# Substitutions in an antibody against a MafI family immunity protein

The target is a MafI family immunity protein from Bacillales: MNLNILLKEIVRNITNLPLKDEKDILEFIEHEEWGLALETICSVIEQEDITIDKDIFSKIEEAGIYMEMDKSLWEGISKQIR

The starting antibody Fv, numbered sequentially along each chain (H: heavy, L: light; target residues take no prefix): VH: QITLKESGPTLVKPTQTLTLTCTVSGFSLTDGNVHWIRQPPGKALEWLGVILSNDVKYYNAAFMSRLTITKDNSKNQVVLTMNNMDPVDTATYYCARILRGKAPFAYWGQGTLVTVSS VL: DIQMTQSPSSLSASVGDRVTITCKASQDISRALAWYQQKPGKAPKLLIYDASKLHTGVPDRFSGSGYGTDFTFTISSLQPEDIATYFCQQILDLPPTFGQGTKLEIK

Here is the predicted structure of the unmutated complex.
């Protein structure tokens, strides 16, 4: 598991991600703020009503479980899976 | 309060199988992950593997041919099994958890010394 | 695997001294480095993560710095309770790997 690689893969595959949010998330990843990066990813998906595929949701879930984060962080966006 | 505690035999003969149990409290194994790490006397720590809350496992390639990690969520127990023990496997064995949202190990069991000798 | 090399292997210093330990990674790990304290017969205790961030409850006489491959751990004024072995860990990639440790003694 390399969280830099996994989180960058998630960001690269979110369609319609606002450019400012993408920049902020990539900066968090660069500084090893992996928890903040995932929190921001989930928040932006929800706030911007972005549709994601099942594969991206699975990667979000994998990152969250590995980092010991609360599953409520990504449960709400499961409704936004295509 | 999160705690982890290792238990099992302290003496194992070469070629035998080691079985260690990590008993956890302060969290559920459906919500938290458990890592196994060992320390040979006077040497660096070696990461063995992790079992995630969803039963996904990662093993260190150096050990994965003889290493199995399993768990029983209802008993709050994670079990390390290591086959074909050798005197070089003599070490203190720890179970541990990471710092949330990061990767360093913030929570450790007290450790248990396992000696492998004839 | 990313190899971590520490120096020195052992160190003797007086109470009040400034103590410096170094850790070198075999490849660029950015700031993904942690420092631990381990007393005899005890589990490691996390002191510093992300090269320079103090873990909760750690006294501010402990500090860390570095980026890339070269990292430094410092005790600004050594106290008697700081007798321990100190070691680094890269937290970037699996398997996480550890330095061999520096044994610190008080003269």
């Amino acid at each position: 598991m390399n969280l830099n690689i996994l989180l960058k893969e998630i960001v690269r595959n979110i369609t319609n991600l606002p450019l400012k949010d993408e920049k902020d998330i990539l900066e968090f990843i660069e500084h090893e703020e992996w928890g903040l990066a995932l929190e921001t990813i989930c928040s932006v998906i929800e706030q911007e009503d972005i549709t994601i595929d099942k594969d991206i949701f699975s990667k979000i879930e994998e990152a969250g479980i590995y980092m010991e984060m609360d599953k409520s962080l990504w449960e709400g966006i499961s409704k936004q899976i295509r | 309060q999160i705690t982890l505690k290792e238990s099992g035999p302290t003496l194992v003969k070469p070629t035998q199988t080691l079985t260690l149990t990590c008993t956890v409290s302060g969290f559920s194994l459906t919500d938290g992950n458990v890592h196994w790490i060992r320390q040979p006397p006077g040497k660096a720590l070696e990461w063995l593997g992790v079992i995630l809350s969803n039963d996904v496992k990662y093993y260190n390639a150096a050990f994965m041919s003889r290493l199995t990690i399993t768990k029983d969520n209802s008993k709050n127990q994670v079990v390390l099994t290591m086959n074909n023990m050798d005197p070089v496997d003599t070490a203190t064995y720890y179970c541990a958890r990471i710092l949330r949202g990061k990767a360093p190990f913030a929570y450790w069991g007290q450790g248990t010394l396992v000696t492998v000798s004839s | 695997d990313i190899q971590m090399t520490q120096s020195p292997s052992s160190l003797s210093a007086s109470v009040g001294d400034r103590v410096t330990i170094t850790c070198k990674a075999s490849q660029d790990i950015s700031r993904a480095l942690a420092w631990y304290q381990q007393k005899p017969g005890k589990a490691p205790k996390l002191l510093i993560y992300d090269a320079s961030k103090l873990h909760t409850g750690v006294p501010d006489r402990f500090s860390g710095s570095g980026y890339g491959t070269d990292f430094t751990f410092t005790i600004s004024s050594l106290q008697p309770e700081d007798i321990a072995t100190y070691f680094c860990q890269q937290i970037l990639d699996l398997p996480p790997t550890f330095g061999q440790g520096t044994k610190l003694e008080i003269k």

All structures and binding outcomes here are computed predictions, not laboratory measurements.

## The heavy-chain loops and their light-chain neighbours

In round 1, what follows from lysine in place of both H:Asn33 and H:Arg97, serine in place of H:Arg100 and arginine in place of H:Lys102? Originally, H:Asn33 hydrogen-bonds to Ile65, Tyr66 and Glu68, H:Arg100 grazes Met67 through Asp70, and H:Arg97 and H:Lys102 form salt bridges with Glu68 and Glu33, respectively.

The modelled interaction gets much weaker. Both bridges survive and H:Ser100 bonds to the target backbone, but H:Lys33 loses the Ile65 bond and a Glu68 bond, and H:Gly101 loses Gly35. Asparagine's compact amide may matter, though no substitution is isolated.

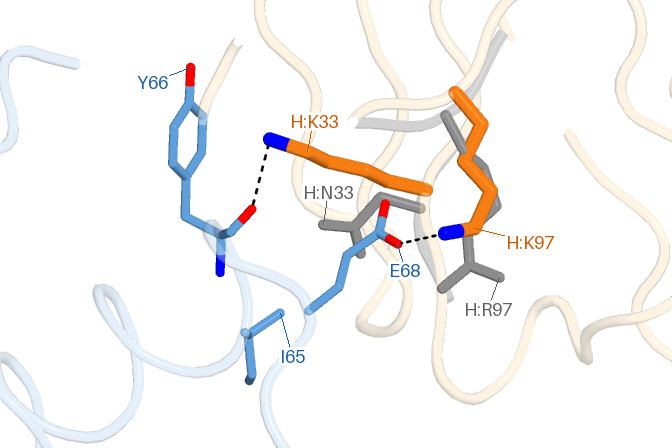
Lysines in place of H:Asn33 and H:Arg97 near Ile65, Tyr66 and Glu68, with old side chains gray, new ones orange and target residues blue. Only one of the repeated predictions is pictured each time, with dashes for its possible hydrogen bonds; a bond that most other predictions lack is treated as absent in the text.

What does phenylalanine do in place of L:Leu92, which brushes Met1, Asn2, Asn4 and Trp34?

The prediction hardly moves. A backbone hydrogen bond to Asn2 appears, but the ring apparently adds little.

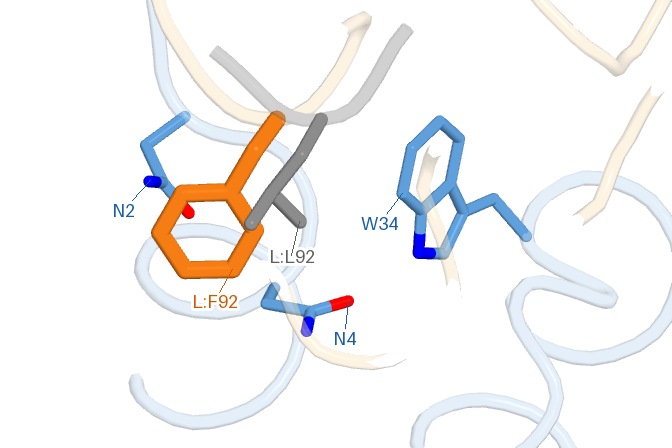
Phenylalanine in place of L:Leu92, near Asn2, Asn4 and Trp34.

H:Tyr58 rests against Met1 and hydrogen-bonds to Glu62, while L:Arg31 pairs with Glu32. What if they become phenylalanine and serine, respectively?

Predicted binding holds about level. The ring keeps Met1 but loses Glu62, and L:Ser31 takes over L:Ser30's hydrogen bond to Glu32. The hydroxyl and salt bridge seem dispensable here, unless new packing between H:Arg100 and Glu68 compensates.

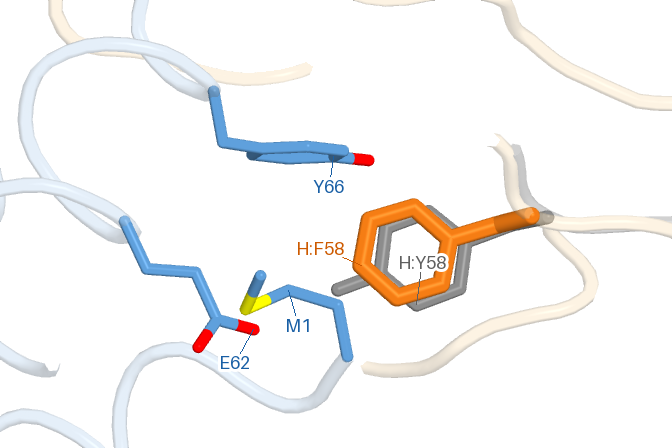
Phenylalanine in place of H:Tyr58, near Met1, Glu62 and Tyr66.

How does proline fare in place of H:Arg100, which only skims Met67 through Asp70?

It outperforms the starting design in silico and becomes the current lead. Proline touches Met67 and Glu68 lightly, and H:Asn33 loses a bond to Glu68, so contacts do not explain the gain. Its ring may stiffen the loop in a useful shape.

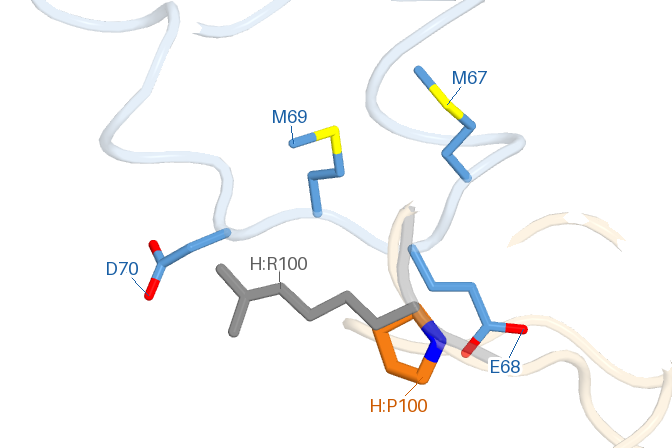
Proline in place of H:Arg100, beside Met67 through Asp70.

Round 5 puts valine in place of both H:Gly101 and L:Ile91, serine in place of H:Pro104 and glycine in place of L:Ser30. Beforehand, H:Gly101 makes backbone bonds with Gly35 and Met67, L:Ile91 grazes Trp34, H:Pro104 has no lasting contact and L:Ser30 bonds to Glu32. What results?

The modelled interaction gets stronger, and all four carry forward. H:Val101 keeps the Met67 bond, loses Gly35 and meets Met69. H:Pro100 settles against Glu68 and L:Ala32 against Trp34, while L:Asp50 and L:Lys53 disengage from Glu33. The other new residues touch little or nothing, but L:Arg31 gains a backbone bond to Glu32. Closer packing overall may be responsible.

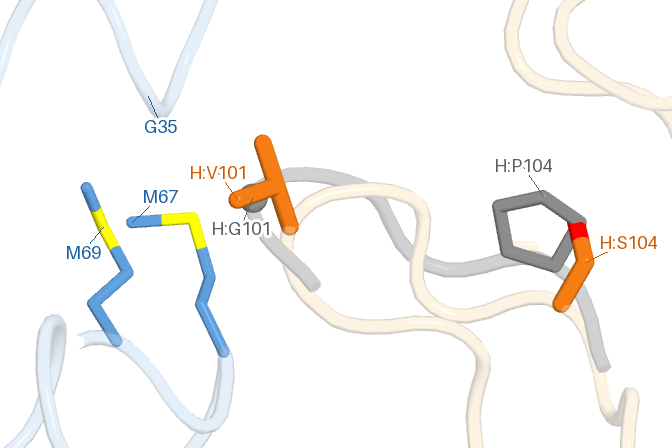
Valine in place of H:Gly101 and serine in place of H:Pro104, with Gly35, Met67 and Met69.

## Around Glu32 and Glu33

L:Gly30 scarcely reaches Glu32. What happens with glutamate in its place?

The variant underperforms the current lead in silico. Glutamate bonds to Asn4 but lies against Glu32, and contacts go from L:Arg31's backbone, L:Ala32 and L:Leu94. Repulsion between the carboxylates is the likely cause.

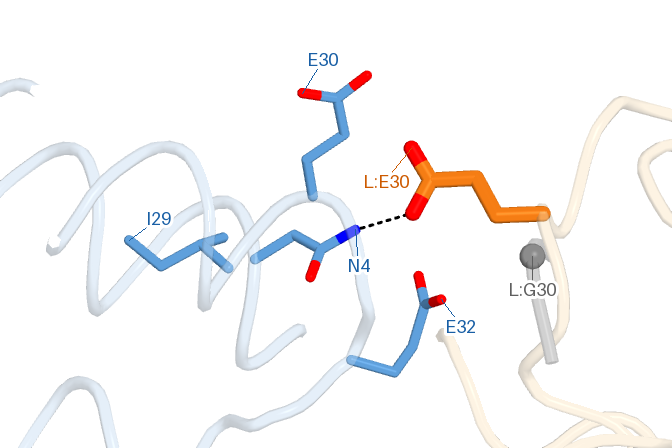
Glutamate in place of L:Gly30, near Asn4, Glu30 and Glu32.

What about valine in place of H:Ile98, serine in place of L:Gly30 and lysine in place of both H:Pro100 and L:Arg31? H:Ile98 lies against Met67 and Glu68, H:Pro100 against Glu68, and L:Gly30 near Glu32. L:Arg31 bonds to His31 and Glu32 and now forms its salt bridge with Glu33.

Predicted binding weakens. L:Ser30 regains its Glu32 bond, but L:Lys31 loses the backbone bond there, and both new heavy-chain residues hardly touch the target. Looser packing around Glu68 may contribute.

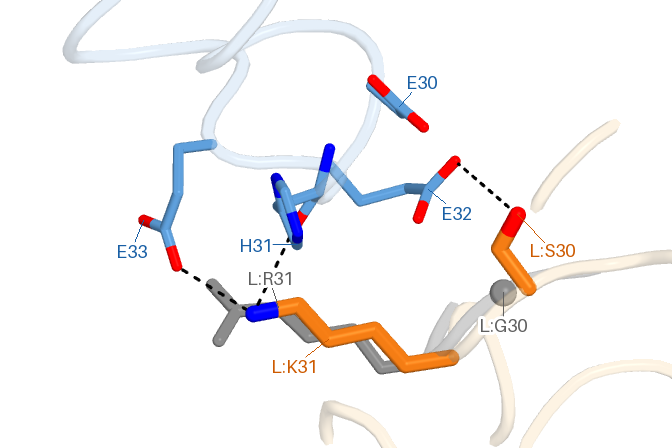
Lysine in place of L:Arg31 and serine in place of L:Gly30, beside Glu30 through Glu33.

Round 8 restores arginine in place of H:Pro100 and glycine in place of H:Val101, which pack against Glu68 and Met69, respectively. It adds lysine in place of L:Arg31, spanning His31 to Glu33, and isoleucine in place of L:Leu94, against Met1 and Tyr66. Which way does it go?

The modelled interaction gets weaker. The new light-chain residues keep their partners, but both heavy-chain packing contacts go, and L:Asp50 again nears the like-charged Glu33. The reversions are plausible suspects.

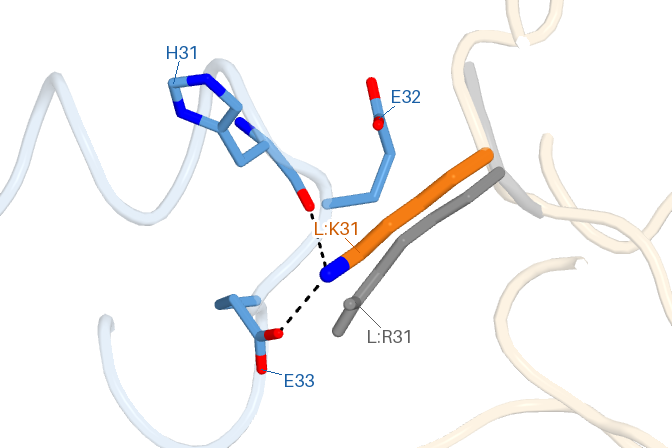
Lysine in place of L:Arg31, beside His31, Glu32 and Glu33.

## The target's amino terminus and nearby surface

L:Leu92 now packs against Asn2, Asn4 and Trp34, and L:Asp93 brushes Met1 and Asn2. What if they become aspartate and isoleucine, respectively, with lysine again in place of L:Arg31 and isoleucine in place of L:Leu94?

This combination underperforms in silico. L:Asp92 trades its packing for a hydrogen bond to Asn4, and L:Lys31 loses His31. Uncovering Trp34 may cost more than the polar bond repays.

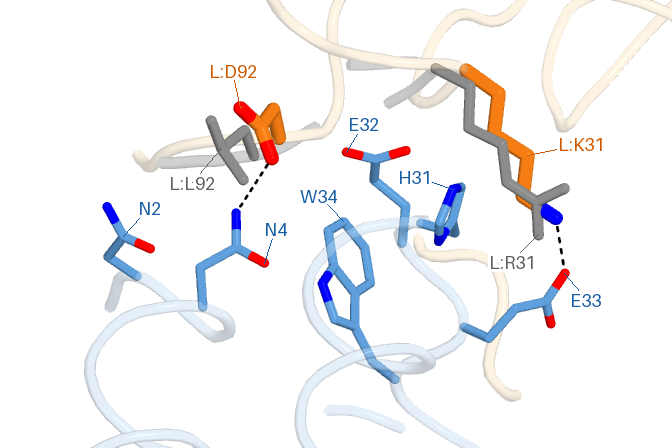
Lysine in place of L:Arg31 and aspartate in place of L:Leu92, with Asn4 and His31 through Trp34.

What follows from valine in place of that same L:Leu92, plus aspartate in place of L:Leu94, the partner of Met1 and Tyr66?

The prediction is essentially unchanged, and the current lead stays. Valine touches its neighbours lightly, while aspartate holds Met1 but loses Tyr66. Some packing at this edge seems expendable.

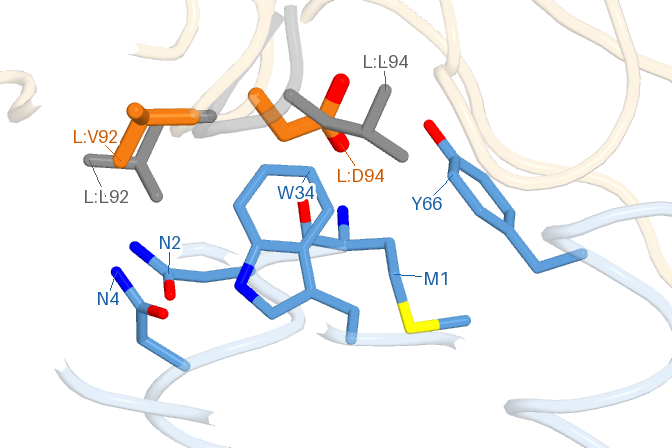
Valine in place of L:Leu92 and aspartate in place of L:Leu94, near Met1, Trp34 and Tyr66.

H:Leu52 sits against Ile65 and Tyr66, and H:Arg97 pairs with Glu68. How do tryptophan in place of the first and tyrosine in place of the second fare?

The modelled interaction gets far weaker, with no reliable placement from which to read contacts. Tryptophan may crowd the helix, and tyrosine cannot supply a salt bridge; either could be responsible.

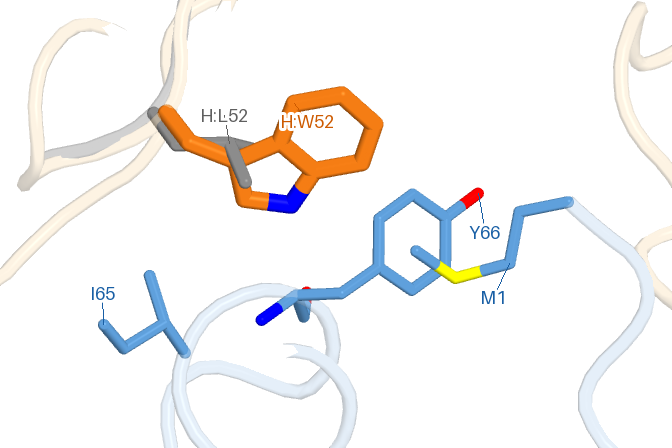
Tryptophan in place of H:Leu52, overlaid on the earlier pose near Met1, Ile65 and Tyr66.

## Around Trp34, Tyr66 and Met67

What comes of leucine in place of L:Ala32, which rests on Trp34, and threonine in place of L:Asp93, which skims Met1 and Asn2?

In silico, the pair underperforms. Leucine reaches Glu32 and Trp34, and threonine engages Met1 and Asn2, but H:Leu52, L:Arg31 and L:Leu92 each lose contacts. The added bulk may displace neighbours.

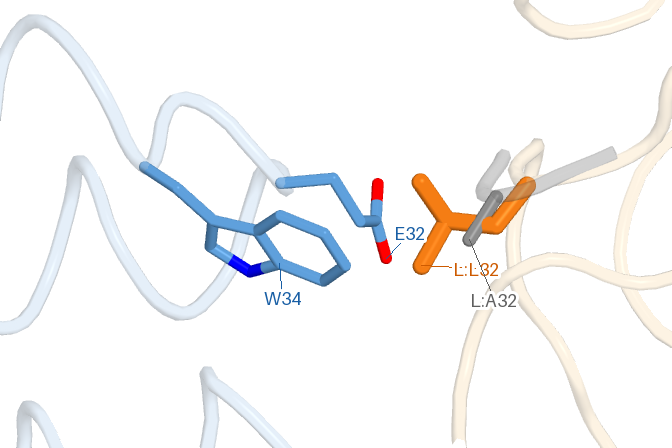
Leucine in place of L:Ala32, beside Glu32 and Trp34.

H:Gly32 grazes Glu68, and H:Ala103 has no lasting target contact. What happens with methionine and valine in their respective places?

The modelled interaction gets stronger, and this becomes the current lead. H:Val103 nestles against Trp34, Tyr66 and Met67, although H:Leu52 releases Tyr66 and H:Val101 releases Met69. Methionine still only grazes Glu68, so valine covering a hydrophobic patch is the likelier explanation, though neither is tested alone.

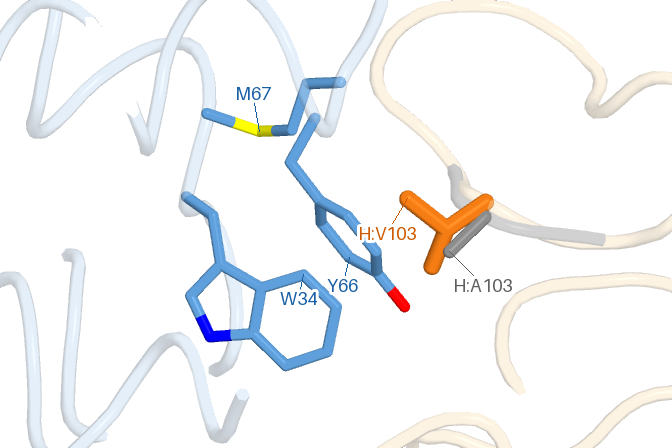
Valine in place of H:Ala103, beside Trp34, Tyr66 and Met67.

Round 14 puts valine in place of H:Ile98 and glycine in place of H:Val101, both partners of Met67. It also puts lysine in place of L:Arg31, spanning His31 to Glu33, and serine in place of L:Ala32, on Trp34. What is the effect?

Predicted binding falls. H:Val98 and H:Val103 lose Met67, L:Lys31 loses His31, serine hardly touches Trp34, and H:Lys102's salt bridge goes. Several small losses probably add up.

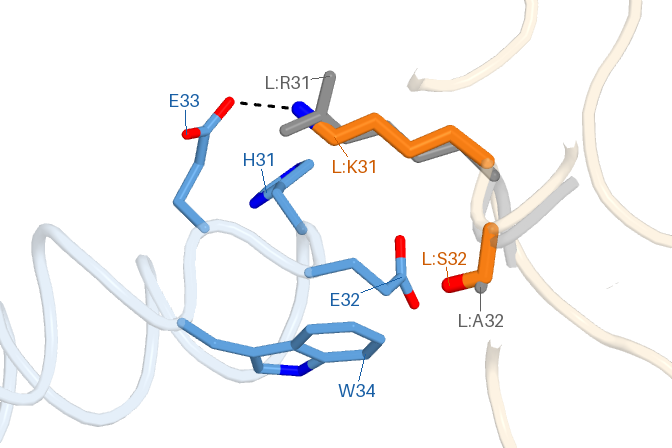
Lysine in place of L:Arg31 and serine in place of L:Ala32, beside His31 through Trp34.

How about leucine in place of H:Val103, on the Trp34 patch, with valine in place of H:Tyr58, which holds Met1 and Glu62?

The variant underperforms severely in silico and yields no trustworthy bound arrangement. Leucine may overfill the site, or Met1 may need the aromatic ring that phenylalanine preserves in round 3.

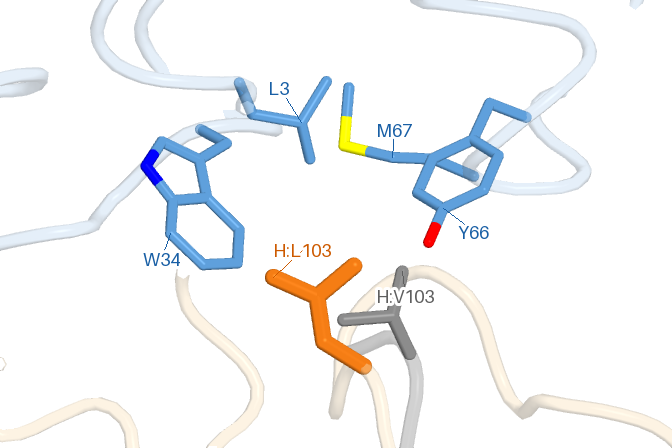
Leucine in place of H:Val103, overlaid on the earlier pose near Trp34, Tyr66 and Met67.

What results from glycine in place of H:Val101, backbone-bonded to Met67, and asparagine in place of L:Leu92, packed against Asn2, Asn4 and Trp34?

The modelled interaction gets weaker. Glycine keeps the Met67 bond, while asparagine, like aspartate earlier, exchanges packing for a bond to Asn4. That exchange, or L:Asp50's return toward Glu33, may outweigh new polar contacts from L:Lys53 and L:Asp93.

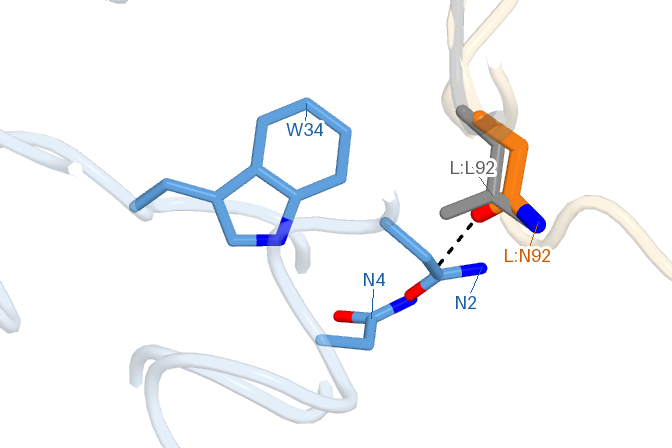
Asparagine in place of L:Leu92, near Asn2, Asn4 and Trp34.

Round 17 tries valine in place of H:Ser53, which brushes Ile65 and Lys71, and arginine in place of H:Tyr58, on Met1 and Glu62. It adds tyrosine in place of both L:Leu92 and L:Leu94, which cover the amino terminus, Trp34 and Tyr66. How does it compare?

Predicted binding drops sharply, and the complex is too uncertain to interpret. Crowding by two tyrosines and loss of the H:Tyr58 ring are both possible causes.

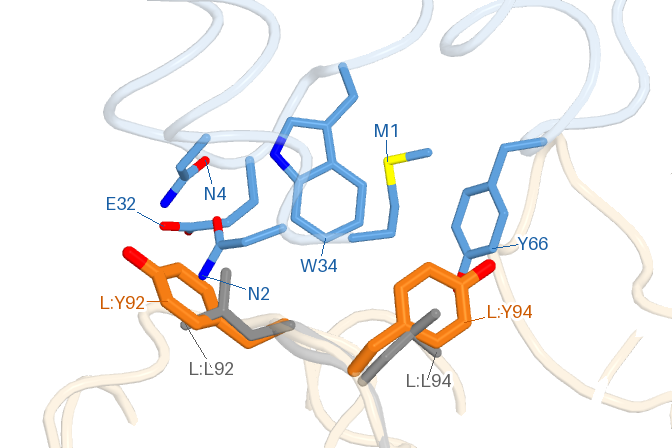
Tyrosines in place of L:Leu92 and L:Leu94, overlaid on the earlier pose near Met1, Trp34 and Tyr66.

## The whole interface

The best design comes from round 13 and far outperforms the start in silico. It carries H:Met32, H:Pro100, H:Val101, H:Val103, H:Ser104, L:Gly30 and L:Val91.

Its sequence: VH: QITLKESGPTLVKPTQTLTLTCTVSGFSLTDMNVHWIRQPPGKALEWLGVILSNDVKYYNAAFMSRLTITKDNSKNQVVLTMNNMDPVDTATYYCARILPVKVSFAYWGQGTLVTVSS VL: DIQMTQSPSSLSASVGDRVTITCKASQDIGRALAWYQQKPGKAPKLLIYDASKLHTGVPDRFSGSGYGTDFTFTISSLQPEDIATYFCQQVLDLPPTFGQGTKLEIK

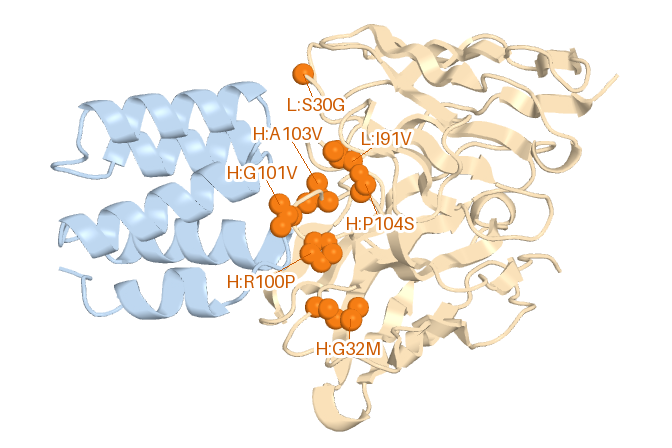
The final complex, with the target pale blue, the binder pale orange and side chains that differ from the start as orange spheres.

The predictions favor compact nonpolar side chains around Trp34, Tyr66 and Met67, supplied by H:Val103, H:Ile98, L:Ala32, L:Val91 and L:Leu92. In the third heavy-chain loop they favor H:Pro100, the only gain tested alone, and probably H:Val101.

They also favor keeping positive partners for the target's glutamates: H:Arg97 for Glu68, and H:Lys102 and L:Arg31 for Glu33. H:Asn33 provides a small amide for the helix backbone, while the ring of H:Tyr58 seems more useful than its hydroxyl.

The predictions disfavor an acid in place of L:Gly30, beside Glu32. Less certainly, because the substitutions come in groups, they disfavor small polar residues in place of L:Leu92, lysine in place of L:Arg31, and extra bulk at H:Leu52, H:Val103 or L:Ala32.